A binder at this site has to cover exposed aromatic and aliphatic side chains on a set of β-strands while accommodating the charged residues and polar loop backbone around them. The target is a FlgD/Vpr Ig-like domain-containing protein from a Poribacteria bacterium, and the binder is a 113-residue nanobody.

Target sequence: MWDYRSVDEPSSVESRGKKLVTLGQIKRTQLFQNYPNPFNPETWIPYRLADASDVQITIYDARGTVVRQLDLGHQRAGAYQTRGRAAHWDGTNETGEKVSSGVYFYQLQADNVSLLRKMVILQ

Starting nanobody: QVQLVESGGGLVQPGRSLRLSCAASGYTISNAVMAWYRQAPGKQRELVASIFTDGVINYADSVKGRFTISRDNGKNTVYLQMNSLKPEDTAVYYCNVPSDNYWGQGTQVTVSS

Backbone model:
Amino acid sequence: MWDYRSVDEPSSVESRGKKLVTLGQIKRTQLFQNYPNPFNPETWIPYRLADASDVQITIYDARGTVVRQLDLGHQRAGAYQTRGRAAHWDGTNETGEKVSSGVYFYQLQADNVSLLRKMVILQ
Amino acid sequence: QVQLVESGGGLVQPGRSLRLSCAASGYTISNAVMAWYRQAPGKQRELVASIFTDGVINYADSVKGRFTISRDNGKNTVYLQMNSLKPEDTAVYYCNVPSDNYWGQGTQVTVSS
């Protein structure tokens, strides 16, 4: 069962007393924790789209340098959380080289919505 | 106990400036990515600016050239200088630590005549 919390929720809506968004009800675009995390060598980045959107995921290292961009194209509103639908990163940069172990950040851009989360690679 | 406390919001006329502050306690910001988000009425929350550990900064396209994120490690505080404010900037602004998913309570910014 995936963690339903996302970066678009204030801290006051943590695991206690918060609204839960049930599967199949998508009121807002959300970016979830990647799985596995930590990962080696690959991970899946789950998200939900409230509206049909042009979707891109940008991966930064801890310094803020872009290491990879995943252009997912135009996608219908819906849940993109299973391995067949979620975004996928194999831990490589734009030239196919494995990136160093460490902390990375992934940014979902879905039209006007932008959300940022952390992931950890161990390779 | 980690707390992020935003301040500096208010009602201002278009074209004016505001400076938001996010004071952190229980957490040392100098070694973390820090971010500002905003949530406008009827819209979902969006990333506005982020500042990485080496000082690399990213901005949303809608605020580039008008907003500046910075940090003062001595005060353990992150700032968002907002110049040339527009009605579209009306939102609750939140301070965030992406690596540990800490959030502040938010501060309201309203830009209207």

Every structure and effect on binding here is a computed prediction, not a measurement. Numbering runs sequentially along each chain and follows no antibody scheme.

At the start, the binder's framework residues Y37, Q44 and L47 hydrogen-bond to the backbone of target L116, T29 and S114, respectively. CDR2 lies against target Y60, R63, G64 and F105, while CDR3 covers target F105, L116 and K118. Each variant makes one or more swaps in the incumbent, the best nanobody so far.

D54E/V56T/S99I changes two loops. In CDR2, D54 and V56 rest against target R63, with V56 also reaching target G64. In CDR3, S99 contacts target F105 and K118. The computed binding call for this trio is a loss. The variant cannot be placed reliably on the target, so no contacts show which swap is responsible.

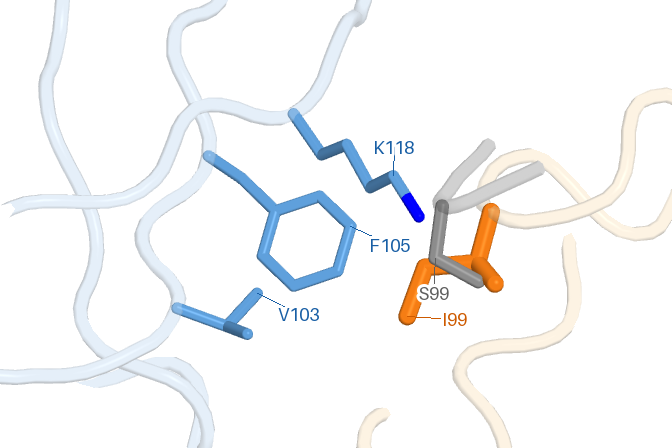
S99I beside target V103, F105 and K118, with the old side chain in gray, the new one in orange and target residues in blue. In every panel, a dashed line is a polar contact in that particular model; the text follows the consensus of the predictions, so the two can differ.

V33L/F52Y/P98E alters three residues that meet at target F105. F52 also touches target Y60, R63 and G64, and P98 touches target L116. In our computational screen, the combination is predicted to weaken binding. No dependable pose emerges. Crowding or a new charge near target F105 could be the cause, but the swaps cannot be separated.

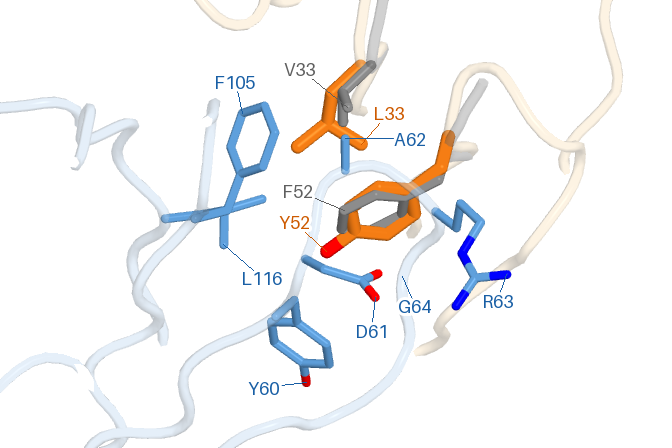
F52Y and V33L laid onto the incumbent's pose, with target Y60 through G64, F105 and L116.

F52R alone replaces the ring that lies against target Y60, R63, G64 and F105. When you put it into the binder, predicted affinity falls. The binding mode becomes uncertain, plausibly because arginine gives up aromatic packing and brings a positive charge close to target R63.

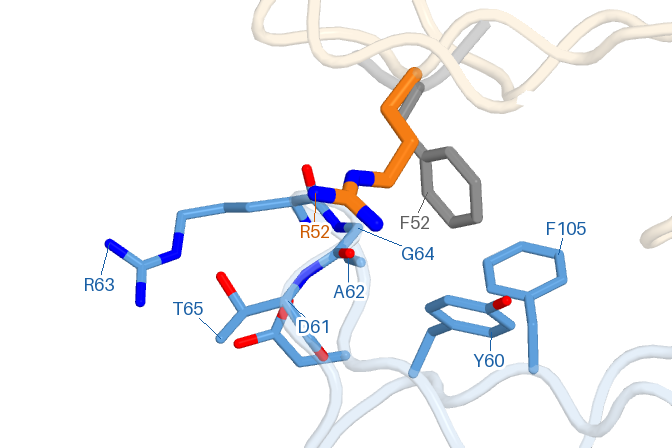
F52R laid onto the incumbent's pose, with target Y60 through T65 and F105.

D54V/P98N/S99L swaps the aspartate beside target R63, the proline on target F105 and L116, and the serine on target F105 and K118. The model says this set weakens the interface. It finds no convincing arrangement for the complex, which leaves the loss unexplained.

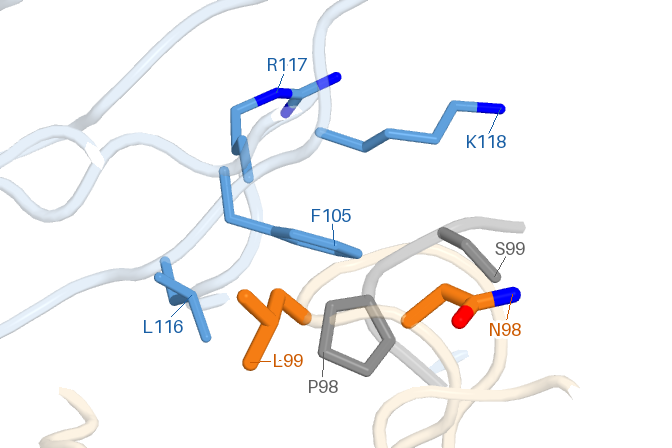
P98N and S99L laid onto the incumbent's pose, with target F105, L116, R117 and K118.

D54S puts a small hydroxyl side chain where aspartate leans on target R63. The predicted binding call is a gain, and this variant becomes the incumbent. S54 keeps the contact and adds a hydrogen bond to the backbone of target R63. An acid looks like the natural partner for arginine, but the useful partner here may be the backbone carbonyl, to which serine can donate a hydrogen bond and a carboxylate cannot.

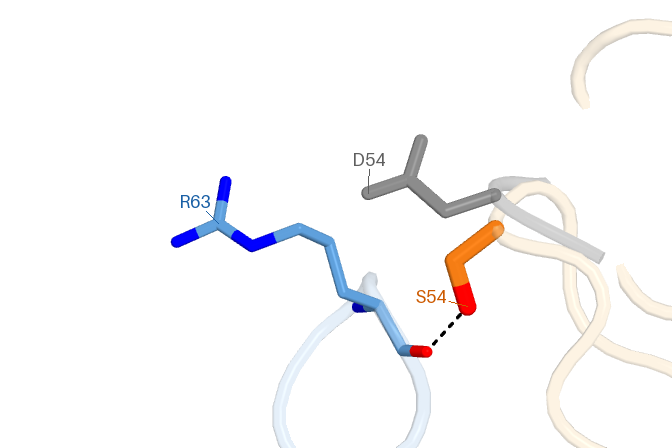
D54S beside target R63.

S50G removes a CDR2 side chain that only grazes target L116. Our screen predicts that it weakens binding sharply. No reliable pose remains, which so faint a contact does not explain. Glycine may loosen the strand that supports CDR2.

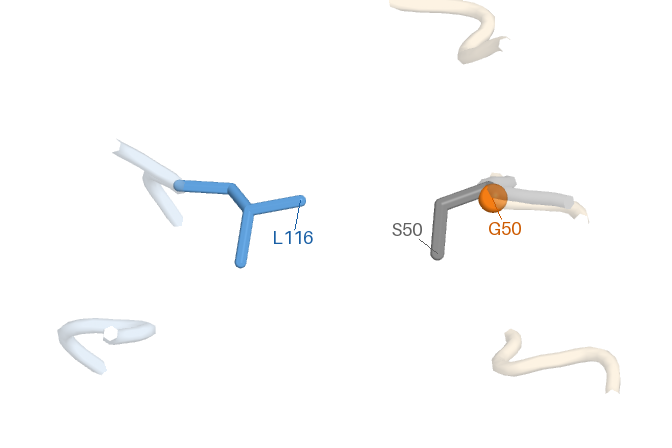
S50G beside target L116.

V56T/P98V/S99A acts where the incumbent's V56 touches target G64, P98 touches target L116, and S99 touches target F105 and K118. When you put these swaps into the binder, predicted affinity rises, and all three are carried forward. T56 stays against target G64 and hydrogen-bonds to the backbone of target R63. V98 spreads across target F105, L116 and R117, while A99 contacts target K118. Both the new hydroxyl and the broader nonpolar cover could help, but neither is tested alone.

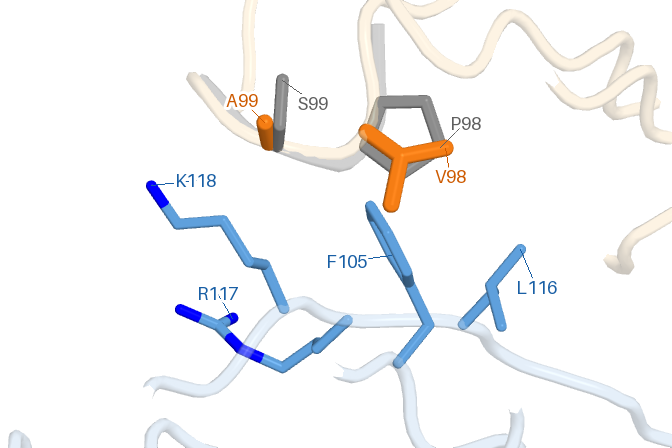
P98V and S99A with target F105, L116, R117 and K118.

N58A trims the CDR2 amide that sits against target Y60. The model says it strengthens the interface, so A58 joins the incumbent. Alanine hardly reaches target Y60, and the new contacts appear elsewhere: binder F52 now meets target A62, and binder T53 hydrogen-bonds to that residue's backbone through both its main chain and its side chain. Removing the asparagine apparently lets CDR2 settle against the target loop.

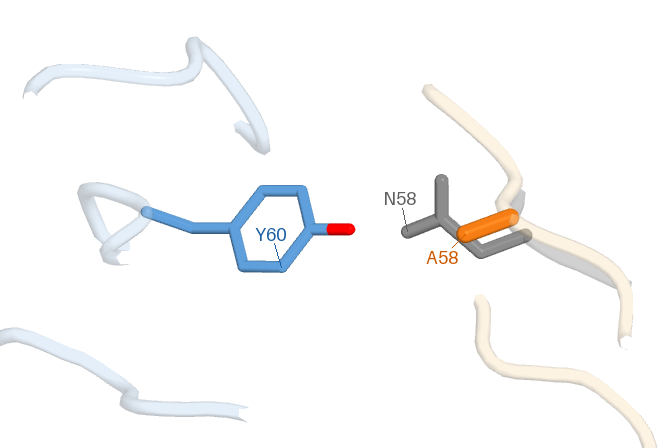
N58A beside target Y60.

S50N/F52E/S54N replaces the serine near target L116, the ring on target Y60 and A62 through G64, and the serine bonded to target R63. The computed binding call is a large loss. The complex has no trustworthy pose. Trading the ring for a charge is a reasonable suspect, given F52R, though either serine swap could contribute.

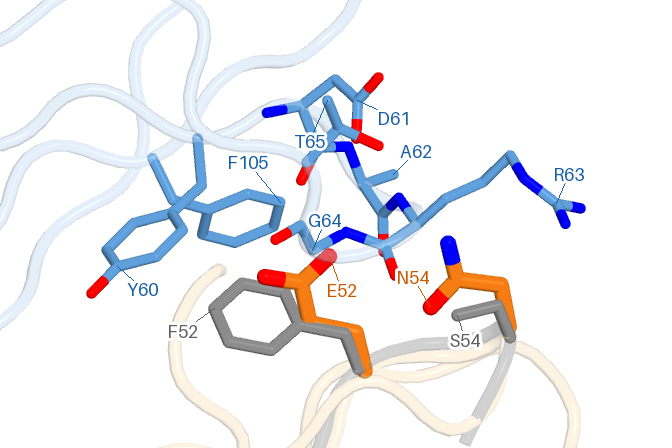
F52E and S54N laid onto the incumbent's pose, with target Y60 through T65 and F105.

T53R/N101D changes the threonine bonded to target A62 and a CDR3 asparagine that brushes target R5. In our screen, the pair is predicted to weaken binding greatly. R53 only skims target A62 and R63, without the hydrogen bonds, and binder F52 also loses target A62. D101 has no lasting contact. The disturbed CDR2 is the likelier cause, although the new acid is not ruled out.

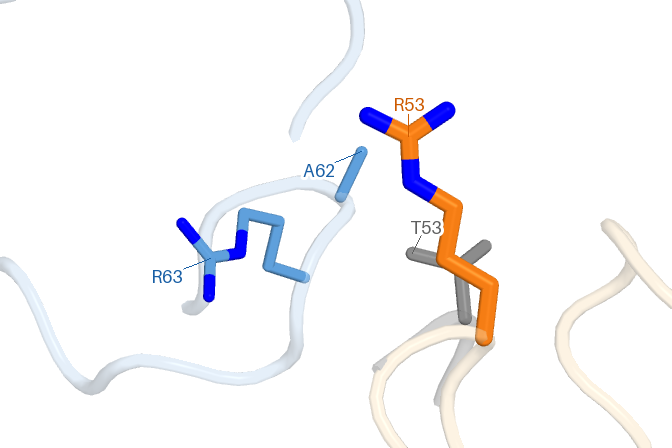
T53R beside target A62 and R63.

A58F/D100N enlarges the alanine at the edge of target Y60 and neutralizes a CDR3 aspartate that has no stable target partner. With both in the binder, predicted affinity rises, and the pair is kept. F58 lies against target Q107 and S114, while N100 still has no partner. The added ring contact probably explains the gain, though the charge change may matter too. Since both alanine and phenylalanine appear in improved designs, the trouble with N58 may be polarity more than size.

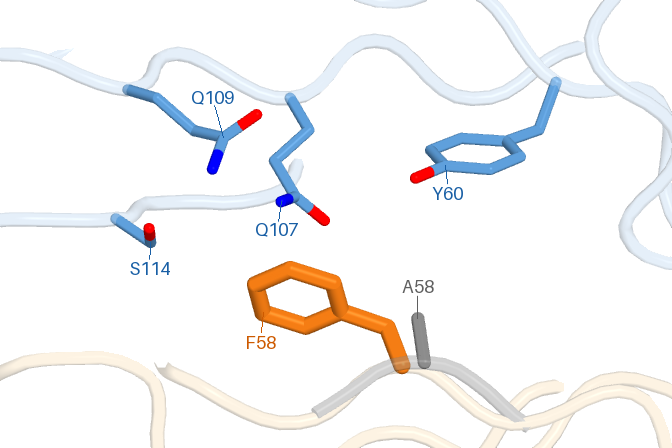
A58F with target Y60, Q107, Q109 and S114.

F52Y/T53F adds a hydroxyl to the ring spanning target Y60, A62 through G64 and F105, and replaces the threonine bonded to target A62. The model says this weakens the interface severely. The nanobody adopts a different pose, with Y52 bonding to the backbone of target D61 and G64, and F53 lying on target Q107, L115 and L116. These contacts seem a poor exchange for the original fit at target A62, so new hydrogen bonds alone are no sign of progress.

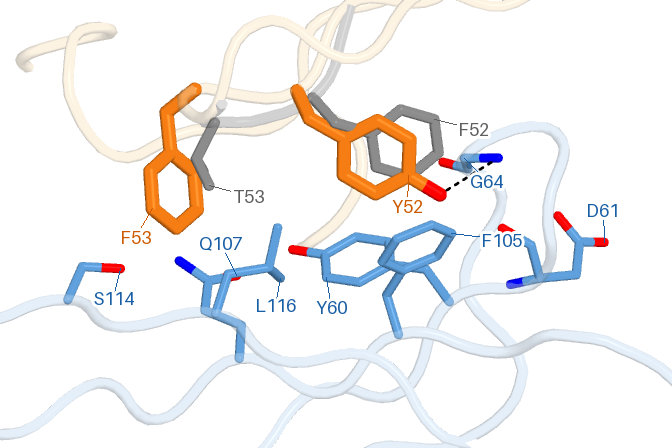
F52Y and T53F, with the old binder laid onto the new pose, among target Y60, D61, G64, F105, Q107, S114 and L116.

V33Y puts a large aromatic in place of the CDR1 valine touching target F105. The predicted binding call is a large loss. Y33 reaches target F105 and L116, and binder L47 also picks up target L116, but binder T53 loses its hold on target A62 entirely. The extra bulk likely pushes CDR2 off the target loop.

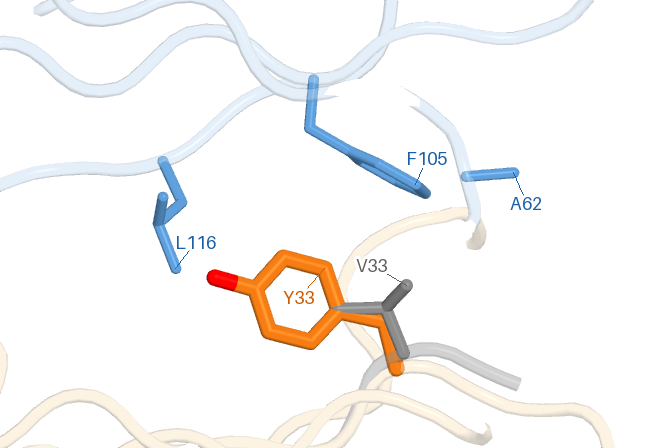
V33Y with target A62, F105 and L116.

S54D restores the starting aspartate where serine bonds to the backbone of target R63. Our screen predicts much weaker binding. D54 still touches target R63, but the hydrogen bond is gone. This mirrors D54S and supports the idea that a donor matters more here than an opposite charge.

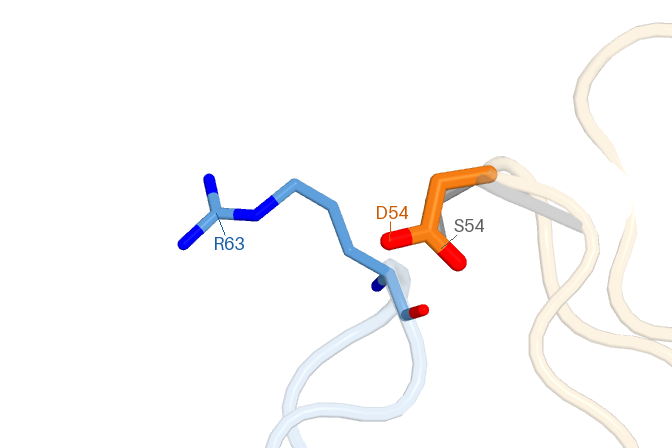
S54D beside target R63.

S54P/N101S replaces the same serine at target R63, along with an asparagine that now has no persistent target contact. When you put the pair into the binder, predicted affinity falls steeply. Neither new residue holds a contact, the pose shifts, and binder T53 parts from target A62. Proline lacks a donor and restricts the backbone, so it may distort the CDR2 turn, though its effect is not isolated.

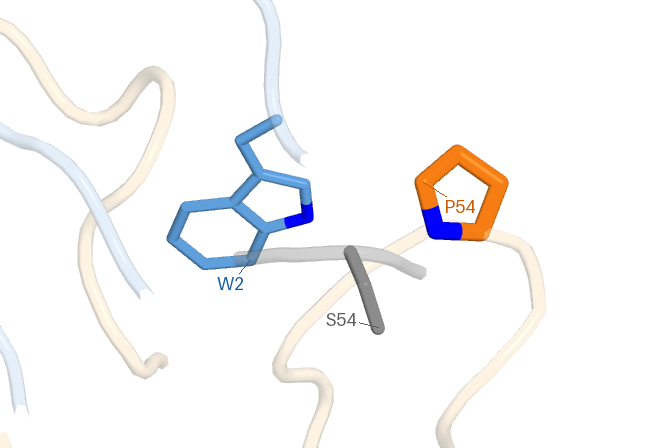
S54P, with the old binder laid onto the new pose and target W2 drawn.

V33P/S54V/N101G changes the valine on target F105, the serine bonded to target R63 and the unengaged CDR3 asparagine. The model says the set weakens the interface greatly. It gives no settled pose to inspect. The missing hydroxyl and the backbone effects of proline and glycine are all possible causes.

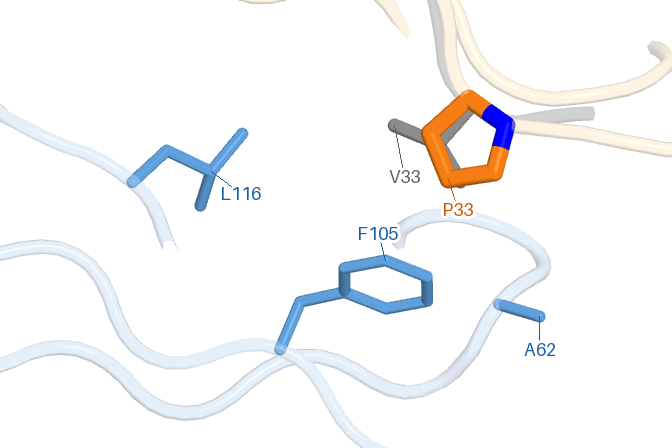
V33P laid onto the incumbent's pose, with target A62, F105 and L116.

T53M exchanges the threonine bonded to target A62 for a longer, nonpolar side chain. The computed binding call is a loss. M53 makes only glancing contact with target A62, and even the main-chain hydrogen bond disappears. Threonine's hydroxyl probably helps hold the two backbones together.

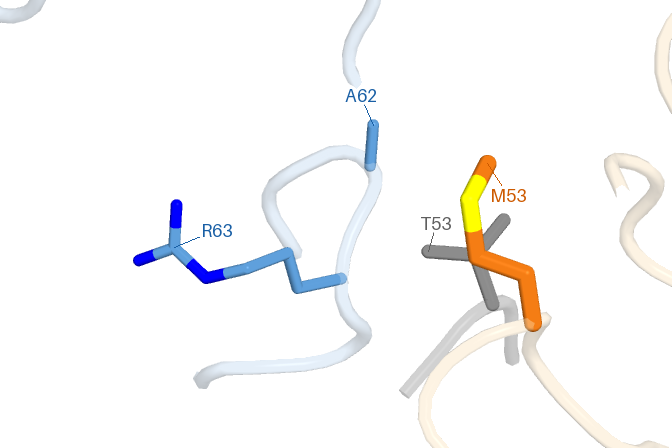
T53M beside target A62 and R63.

S54V, now on its own, removes the hydroxyl bonded to the backbone of target R63. In our screen, it is predicted to weaken binding. V54 stays against target R63 without the hydrogen bond. The loss is milder than with aspartate, perhaps because valine brings no negative charge near a backbone carbonyl.

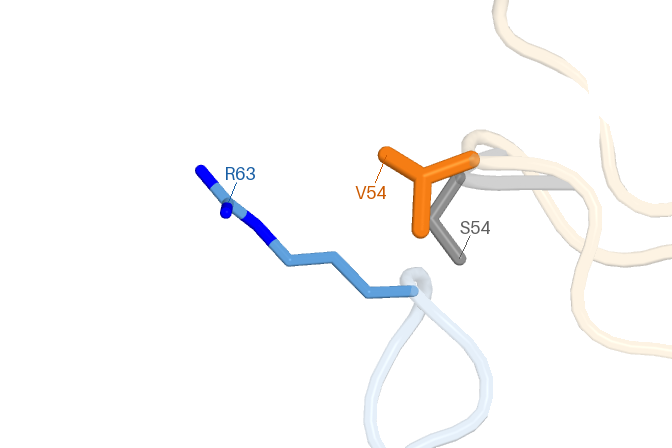
S54V beside target R63.

The best design overall is D54S/V56T/N58F/P98V/S99A/D100N. It is predicted to bind far better than the starting nanobody, and its interface is modelled with confidence.

Final sequence: QVQLVESGGGLVQPGRSLRLSCAASGYTISNAVMAWYRQAPGKQRELVASIFTSGTIFYADSVKGRFTISRDNGKNTVYLQMNSLKPEDTAVYYCNVVANNYWGQGTQVTVSS

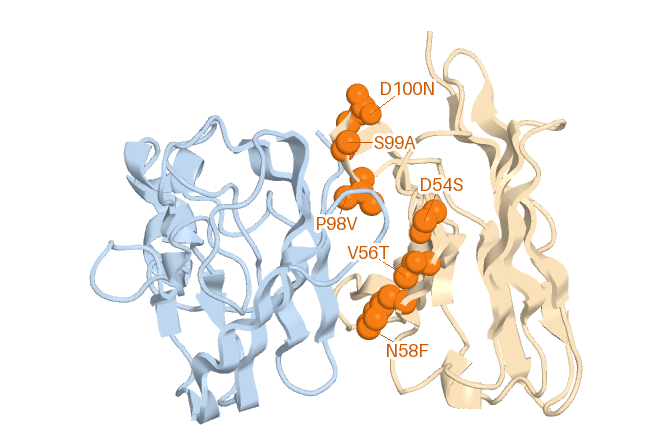
The whole final complex, with the target in pale blue, the binder in pale orange and side chains that differ from the start as orange spheres.

The predictions favor a binder that meets the backbone of the target's A62 to G64 loop with small hydroxyl side chains: T53 at target A62, and S54 and T56 at target R63. Single swaps support the choices at 53 and 54, while T56 is only tested in combination. Beside them, the favored binder keeps F52 against target Y60, F105 and the loop, and places F58 on target Q107 and S114.

Around target F105, the predictions favor compact nonpolar residues, namely binder V33, V98 and A99, the latter two supported as part of a group. S50 is worth keeping despite its minimal contact. Framework Y37, Q44 and L47 supply hydrogen bonds to the target backbone in both the starting and final designs, but no variant tests them.

The predictions argue against a charge at binder position 52, long or bulky side chains at 53, an acid or a nonpolar residue at 54, glycine at 50 and a large ring at 33. Added contact elsewhere is not expected to pay when it pulls CDR2 away from the backbone of the target loop.